Minibinder variants against an SMI1/KNR4 family protein

The target was an SMI1/KNR4 family protein from Micromonosporaceae.

Target sequence: MDDLTRADLENVLPREGFAPDSYRLHGGIGANECYVLDLGPAGLEVYYSERGMKGSLRVFRTEGEACTYFLELLRRDLTTRRQQ

Starting binder sequence: SIDDFNITQVDIKVKGDTLTKEDARKIVEELIREFGASPIASLSVRREGKLIRFKVDLKDGSYIVLRIVKDKNNIFHIVANVYLKKKQ

Here is the predicted structure of the unmutated complex.
Amino acid sequence: MDDLTRADLENVLPREGFAPDSYRLHGGIGANECYVLDLGPAGLEVYYSERGMKGSLRVFRTEGEACTYFLELLRRDLTTRRQQ
Amino acid sequence: SIDDFNITQVDIKVKGDTLTKEDARKIVEELIREFGASPIASLSVRREGKLIRFKVDLKDGSYIVLRIVKDKNNIFHIVANVYLKKKQ
Repeated sequence: MDDLTRADLENVLPREGFAPDSYRLHGGIGANECYVLDLGPAGLEVYYSERGMKGSLRVFRTEGEACTYFLELLRRDLTTRRQQ
Repeated sequence: SIDDFNITQVDIKVKGDTLTKEDARKIVEELIREFGASPIASLSVRREGKLIRFKVDLKDGSYIVLRIVKDKNNIFHIVANVYLKKKQ
């Protein structure tokens, strides 16, 4: 079983139809109204960014765990799809 | 900052043809009651295609955002992010 990486997600997320504005894979600088995956002091952080706040923050020790959770998080939230 | 707020995400589904600003207000008022939060100070709406966003400031500086899409079965999927100021 292969661990997902952020490089994998760069290909997977557009292919599954997620809106580019709904996620950020490489840090939260300038992020707003989107899900963020970012390297933090305690590990990989996954959160929803709004007004500079980190909502539903989870921290993972491995990139594989963070990316797996991130993908499932976006899959569950129908508001992250392209809405055309 | 994140340290100033208790933050929760809630998923809500509502069946219907339409979801009005008044419907969204009622949803927010129910969330306020559930979390013991402050009354609404302001409520605004923005549309991005079929995505509807309600942004709600509460009187104590708490904040709620609803993100809403309607699926093909006339079910509105509502993701509510609730940002409640911590009490000191």

All structures were generated computationally, and every effect on binding was predicted from those models rather than measured.

1. The first candidate, V65T, was predicted to bind far better than the starting design. On binder strand 4, V65 had only grazed target E50. Threonine is about the same size but carries a hydroxyl, and it both packed against E50 and hydrogen bonded to it. Binder N81 and Y83 also gained hydrogen bonds to E50, while binder R67 lost its bond to target Y48. Surrounding the carboxylate with donors probably made it easier to bury. This candidate became the current lead.

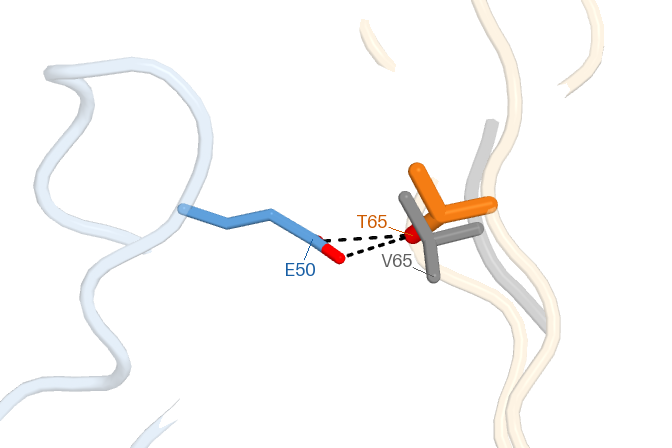
V65T beside target E50, with the old side chain in gray, the new one in orange and the target in blue. Each close-up shows one of several predicted models, with close polar atoms joined by dashes; a bond that most other predictions lack is treated as absent in the text.

2. Y63P, also on strand 4, gave a poorer predicted binder. Y63 had rested against target R51. Proline touched both R51 and target M53, and binder E48 and L51 gained backbone hydrogen bonds to target Q83, so the contacts did not explain the loss. A plausible cause was that proline, with no amide hydrogen and a constrained backbone, fits poorly in a strand. Y63 was kept.

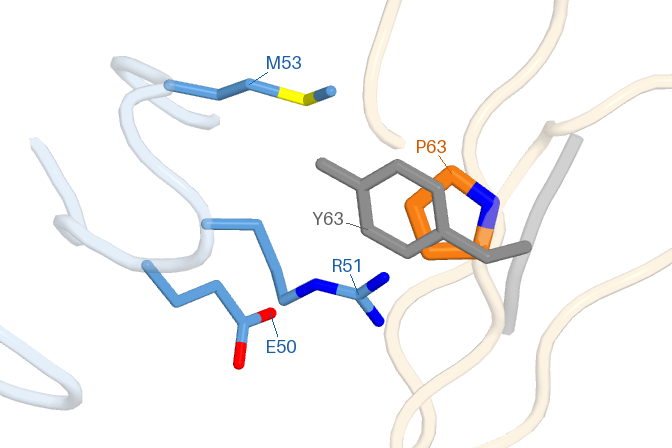
Y63P with target E50, R51 and M53.

3. On strand 3, R53K was predicted to be neutral. R53 had lain against target E33, formed a salt bridge with it and hydrogen bonded to target Y48. Lysine kept only the salt bridge, but binder R67 picked up a hydrogen bond to Y48, which may have compensated. The current lead was unchanged.

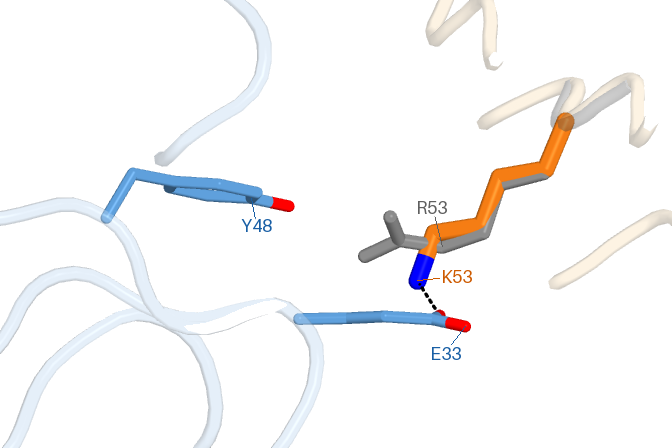
R53K with target E33 and Y48.

4. With R53V, predicted affinity was far lower. Valine is short and uncharged, and can reproduce neither arginine's salt bridge to target E33 nor its hydrogen bond to target Y48. The candidate could not be placed reliably on the target and was dropped. Set beside the lysine result, this suggested that a long, positive side chain here helped anchor the binder.

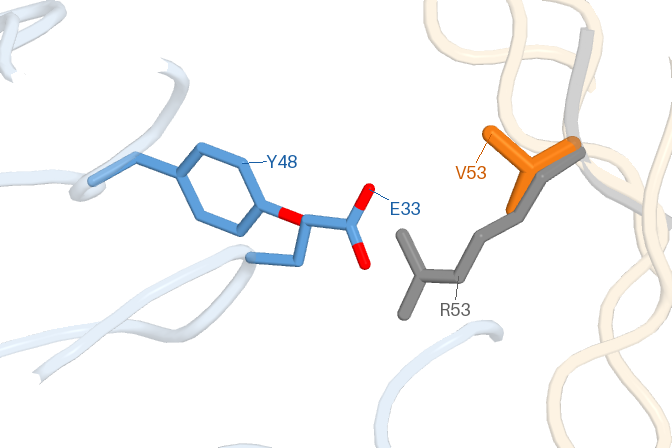
R53V laid onto the earlier design's pose, with target E33 and Y48.

5. L51R, on strand 3, was expected to hurt binding. Leucine had packed against target T79. Arginine instead hydrogen bonded to the T79 backbone and formed a salt bridge with target D21. These polar contacts may not have repaid the lost packing and the cost of desolvating and ordering a flexible, charged side chain. L51 stayed.

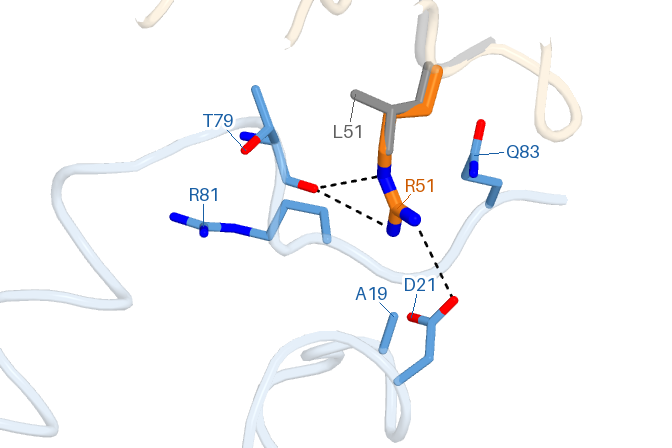
L51R among target A19, D21, T79, R81 and Q83.

6. I2N, in the loop at the binder's N-terminus, was predicted to be beneficial. Isoleucine had made only glancing contact with target M53 and K54. Asparagine settled against both and hydrogen bonded to the K54 backbone, although binder I7 lost its contact with target G55. A small polar side chain able to pair with the target's main chain seemed to suit this spot. The candidate became the current lead, carrying I2N and V65T.

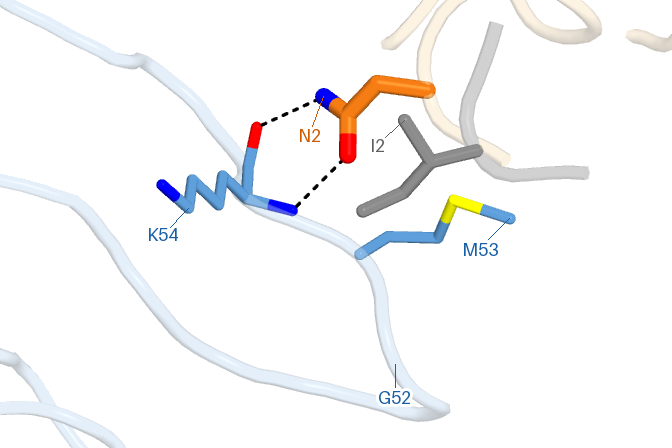
I2N next to target G52, M53 and K54.

7. The R46M candidate was predicted to bind far worse. From strand 2, R46 had formed a salt bridge with target E33, which uncharged methionine cannot make. No dependable bound structure emerged, so the new contacts could not be read, but the result again pointed to a need for positive charge near E33. R46 was retained.

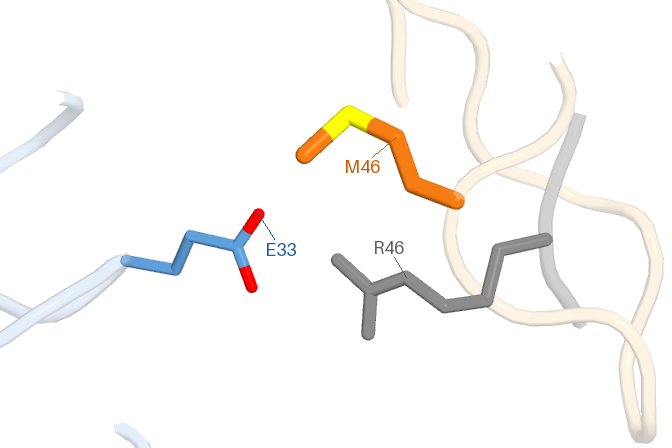
R46M superimposed on the earlier design's pose, with target E33.

8. Y83W, on strand 5, lowered predicted affinity. Tyrosine had hydrogen bonded to target E50 and packed against it and target M53. Tryptophan did the same and also reached target G55, leaving no obvious explanation in the contacts. The larger ring may have fitted less comfortably among the groups around E50. The mutation was not carried forward.

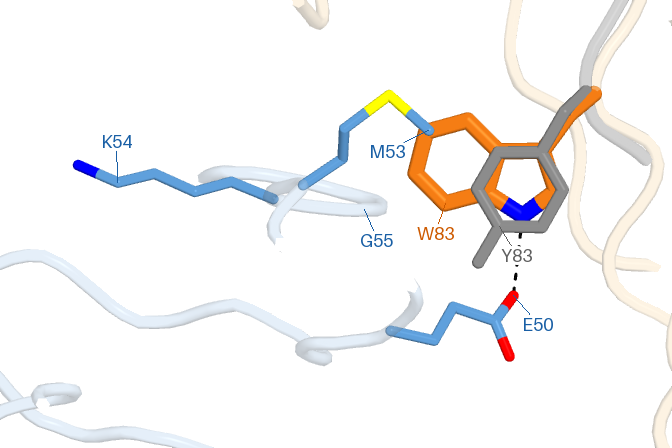
Y83W with target E50, M53, K54 and G55.

9. In the N-terminal loop, N2L was predicted to be deleterious. Leucine still touched target M53 but lost asparagine's packing and backbone hydrogen bond with target K54. Both isoleucine and leucine had now ranked below asparagine, suggesting that the polar amide mattered more here than hydrophobic surface. The current lead kept N2.

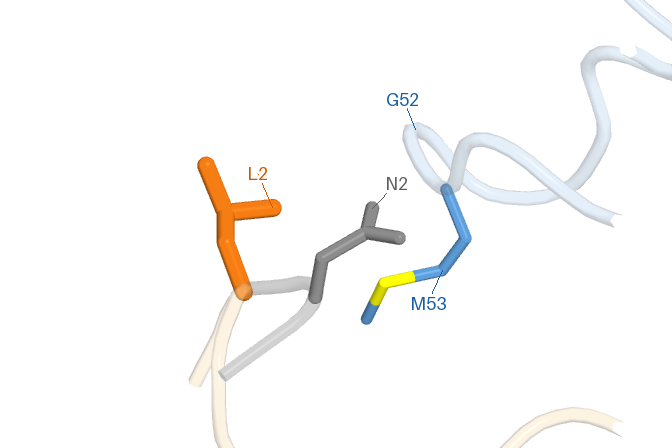
N2L near target G52 and M53, with the old binder laid onto the new pose.

10. K55Y on strand 3 and Y63F on strand 4 together gave a better predicted binder. In the current lead, K55 had only brushed target R51, whereas the new tyrosine lay against target E33 and hydrogen bonded to it. At binder position 63, phenylalanine preserved the packing against target R51. The added contact with E33 was a plausible source of the gain, but neither mutation was tested alone. Both joined I2N and V65T in the current lead.

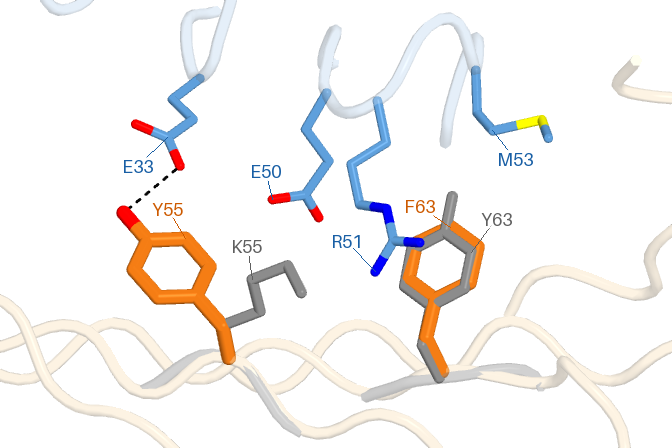
K55Y and Y63F with target E33, E50, R51 and M53.

11. The candidate combining R53K with V69E was predicted to bind worse. As before, binder K53 kept only the salt bridge to target E33, and binder R67 took over the hydrogen bond to target Y48. On strand 4, V69 had packed against target L78 and T79, but glutamate scarcely reached them or target Q83. Since R53K had been neutral in an earlier background, the lost nonpolar packing was the likelier cause, though V69E was not isolated. Neither mutation was kept.

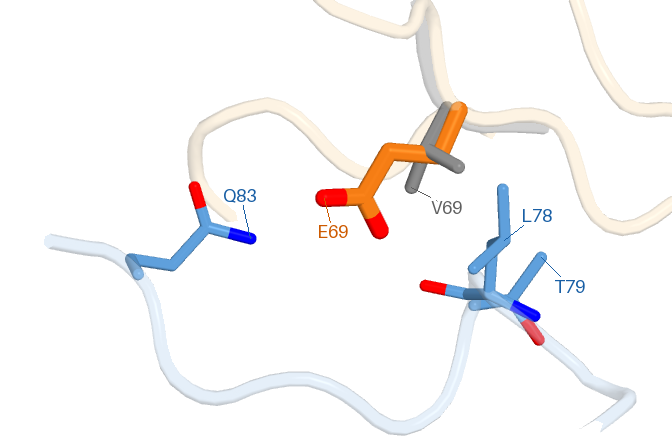
V69E facing target L78, T79 and Q83.

12. N81F, on strand 5, left predicted affinity about the same. Asparagine's hydrogen bond to target E50 gave way to ring packing against target Y48, G55 and S56. Hydrogen bonds appeared from binder Q9 to S56 and from binder R67 to Y48, while binder R53 lost its packing against target E33. The gains and losses appeared to cancel, and N81 remained.

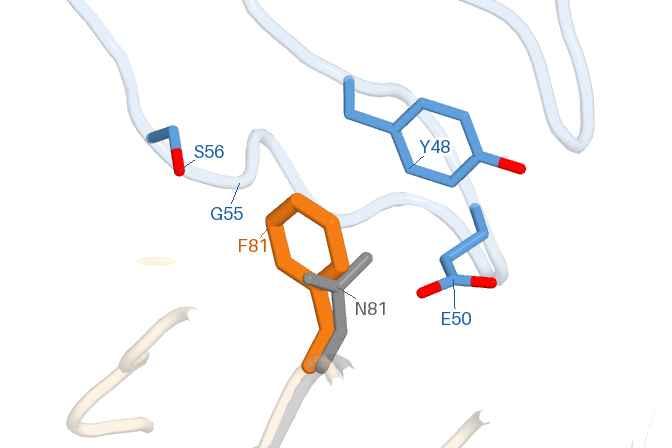
N81F among target Y48, E50, G55 and S56.

13. H77M, on the same strand, was expected neither to help nor to hurt. Histidine and methionine each rested against target L78, suggesting that this contact did not depend on the imidazole's particular chemistry. The current lead stood.

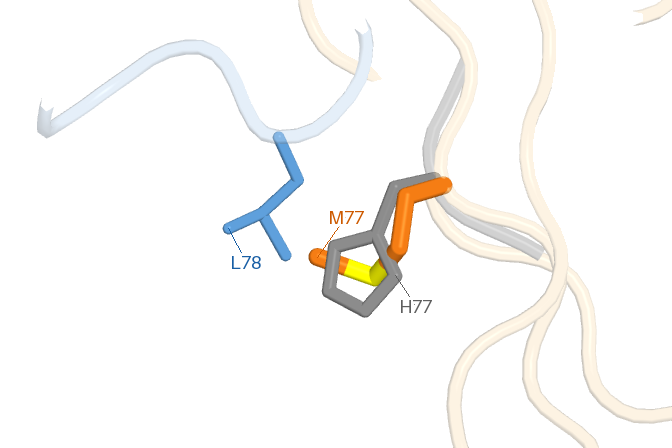
H77M beside target L78.

14. The V69K candidate was predicted to bind about as well as the current lead. Lysine preserved valine's packing against target L78 and T79 and added a hydrogen bond to the backbone of target R81. Its long aliphatic stem could presumably stand in for valine in a way that glutamate had not, so charge as such was not excluded here. V69 was kept.

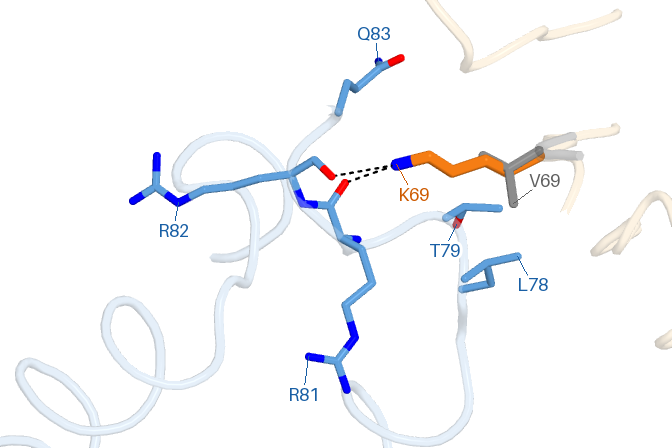
V69K with target L78, T79, R81, R82 and Q83.

15. F5V and R53K in combination were predicted to be neutral. On strand 1, valine maintained phenylalanine's contact with target M53. Binder K53 again held the salt bridge to target E33 while giving up arginine's other contacts, and binder R67 again bonded to target Y48. An aromatic ring seemed dispensable at position 5, at least in this pairing. Neither mutation was adopted.

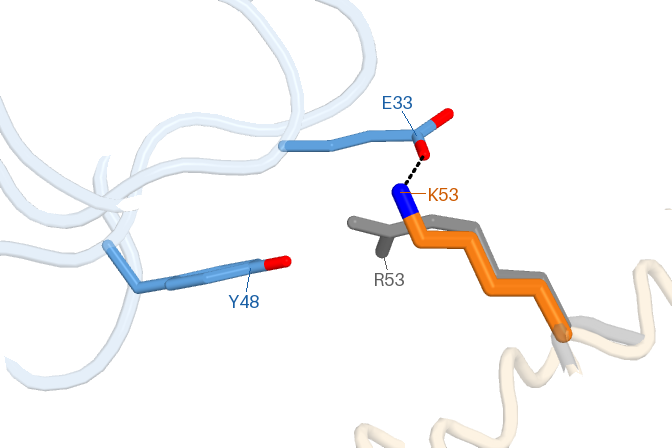
R53K alongside target E33 and Y48.

16. R53E produced a far poorer predicted binder. Arginine's contacts with target E33 and Y48 disappeared, and the binder took up a different pose in which the glutamate lay against target I29. Reversing the charge probably turned attraction to E33 into repulsion. This agreed with the lysine and valine results, since only positive side chains had been tolerated here. The candidate was dropped.

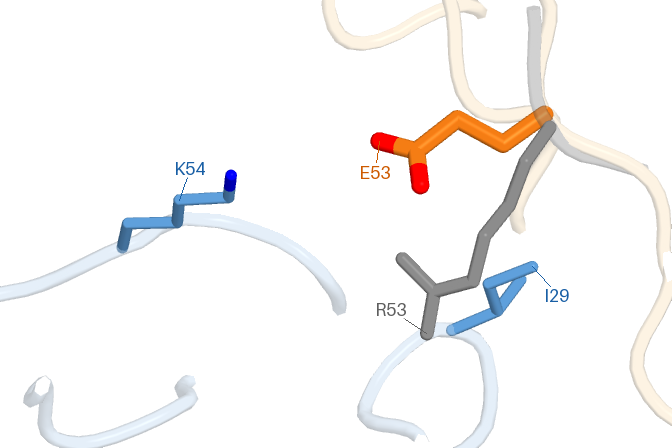
R53E near target I29 and K54, with the old binder laid onto the new pose.

17. Predicted affinity was essentially unchanged by F63V. Valine packed against target R51 as phenylalanine had. The tolerance of a small residue well suited to strands supported the idea that proline had suffered from its backbone properties more than from the missing aromatic ring. F63 stayed in the current lead.

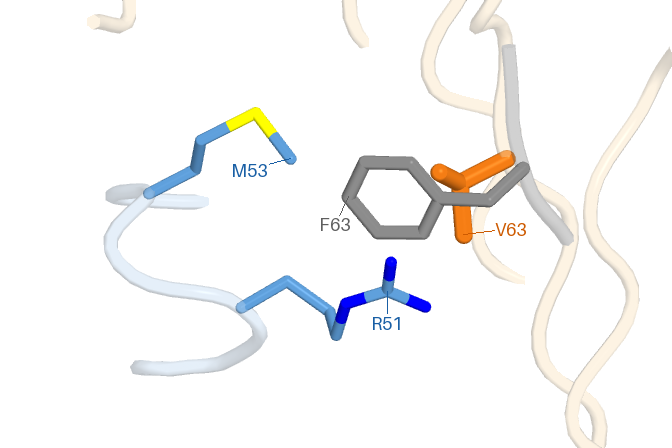
F63V with target R51 and M53.

18. F5Y, on strand 1, was predicted to be neutral. Either ring lay against target M53, and the added hydroxyl found no hydrogen-bonding partner on the target, which probably explained the lack of effect. F5 was retained.

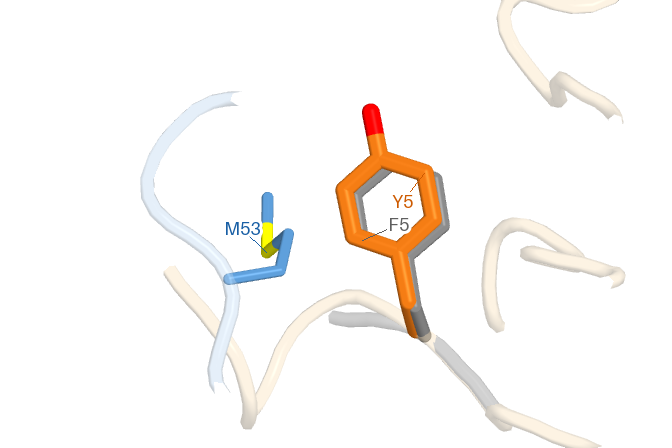
F5Y beside target M53.

19. Pairing F5Y with E34K gave neither a better nor a poorer predicted binder. Y5 again preserved the contact with target M53. Binder position 34, on helix 1, had no consistent contact with the target as either glutamate or lysine, so this charge reversal apparently lay outside the interface. The current lead was unchanged.

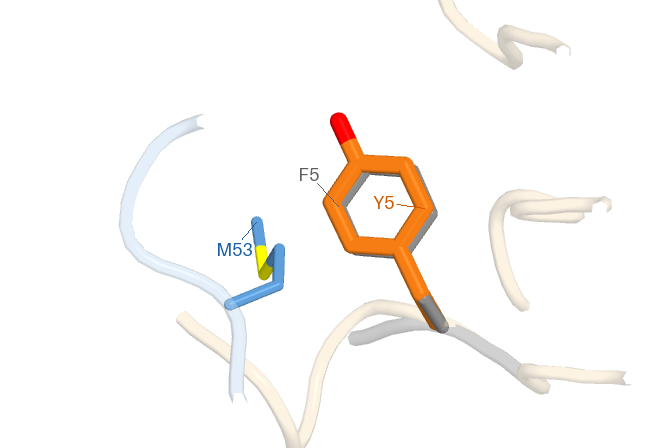
F5Y shown with target M53.

The best design overall was candidate 10, which carried I2N, K55Y, Y63F and V65T and was predicted to bind far better than the starting design, with a confidently modelled interface.

Final binder sequence: SNDDFNITQVDIKVKGDTLTKEDARKIVEELIREFGASPIASLSVRREGKLIRFYVDLKDGSFITLRIVKDKNNIFHIVANVYLKKKQ

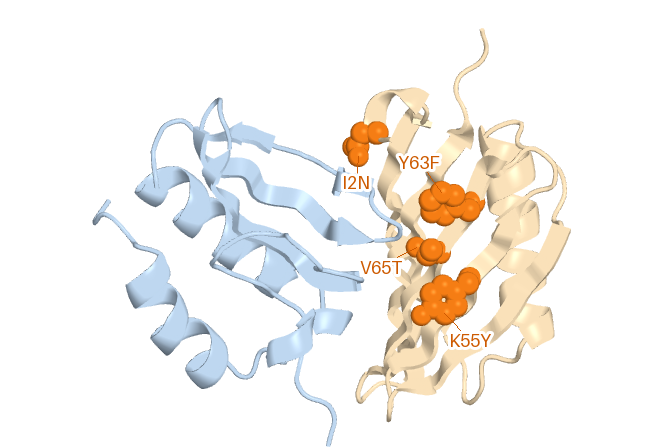
The final complex, with the target in pale blue, the binder in pale orange and the side chains that differ from the start as orange spheres.

Taken together, the predictions favored a binder whose sheet supplied positive charge and hydrogen-bond donors to target E33 and E50. Near E33, they favored arginine or lysine at binder position 53 and arginine at 46, although R46 was not among the final model's contacts. Tyrosine at 55 also engaged E33 and was favored in combination with F63. At E50, they strongly preferred threonine to valine at binder position 65, and preferred tyrosine to tryptophan at 83, while position 81 could trade its hydrogen bond for aromatic packing.

Around these anchors, the predictions favored asparagine at binder position 2 to meet the backbone of target K54, leucine at 51 against target T79, and a side chain with aliphatic surface at 69 against target L78 and T79. Binder positions 5, 63 and 77 accepted different side chains that preserved their packing. Binder D57 and R67 formed salt bridges with target R51 and D77, respectively, but were never varied, so their importance was untested. The changes to avoid, on these predictions, were above all removing the positive charge at binder position 46 or 53 or reversing it at 53, followed by proline at 63, arginine at 51, tryptophan at 83, a branched hydrophobic residue at 2 and, probably, glutamate at 69.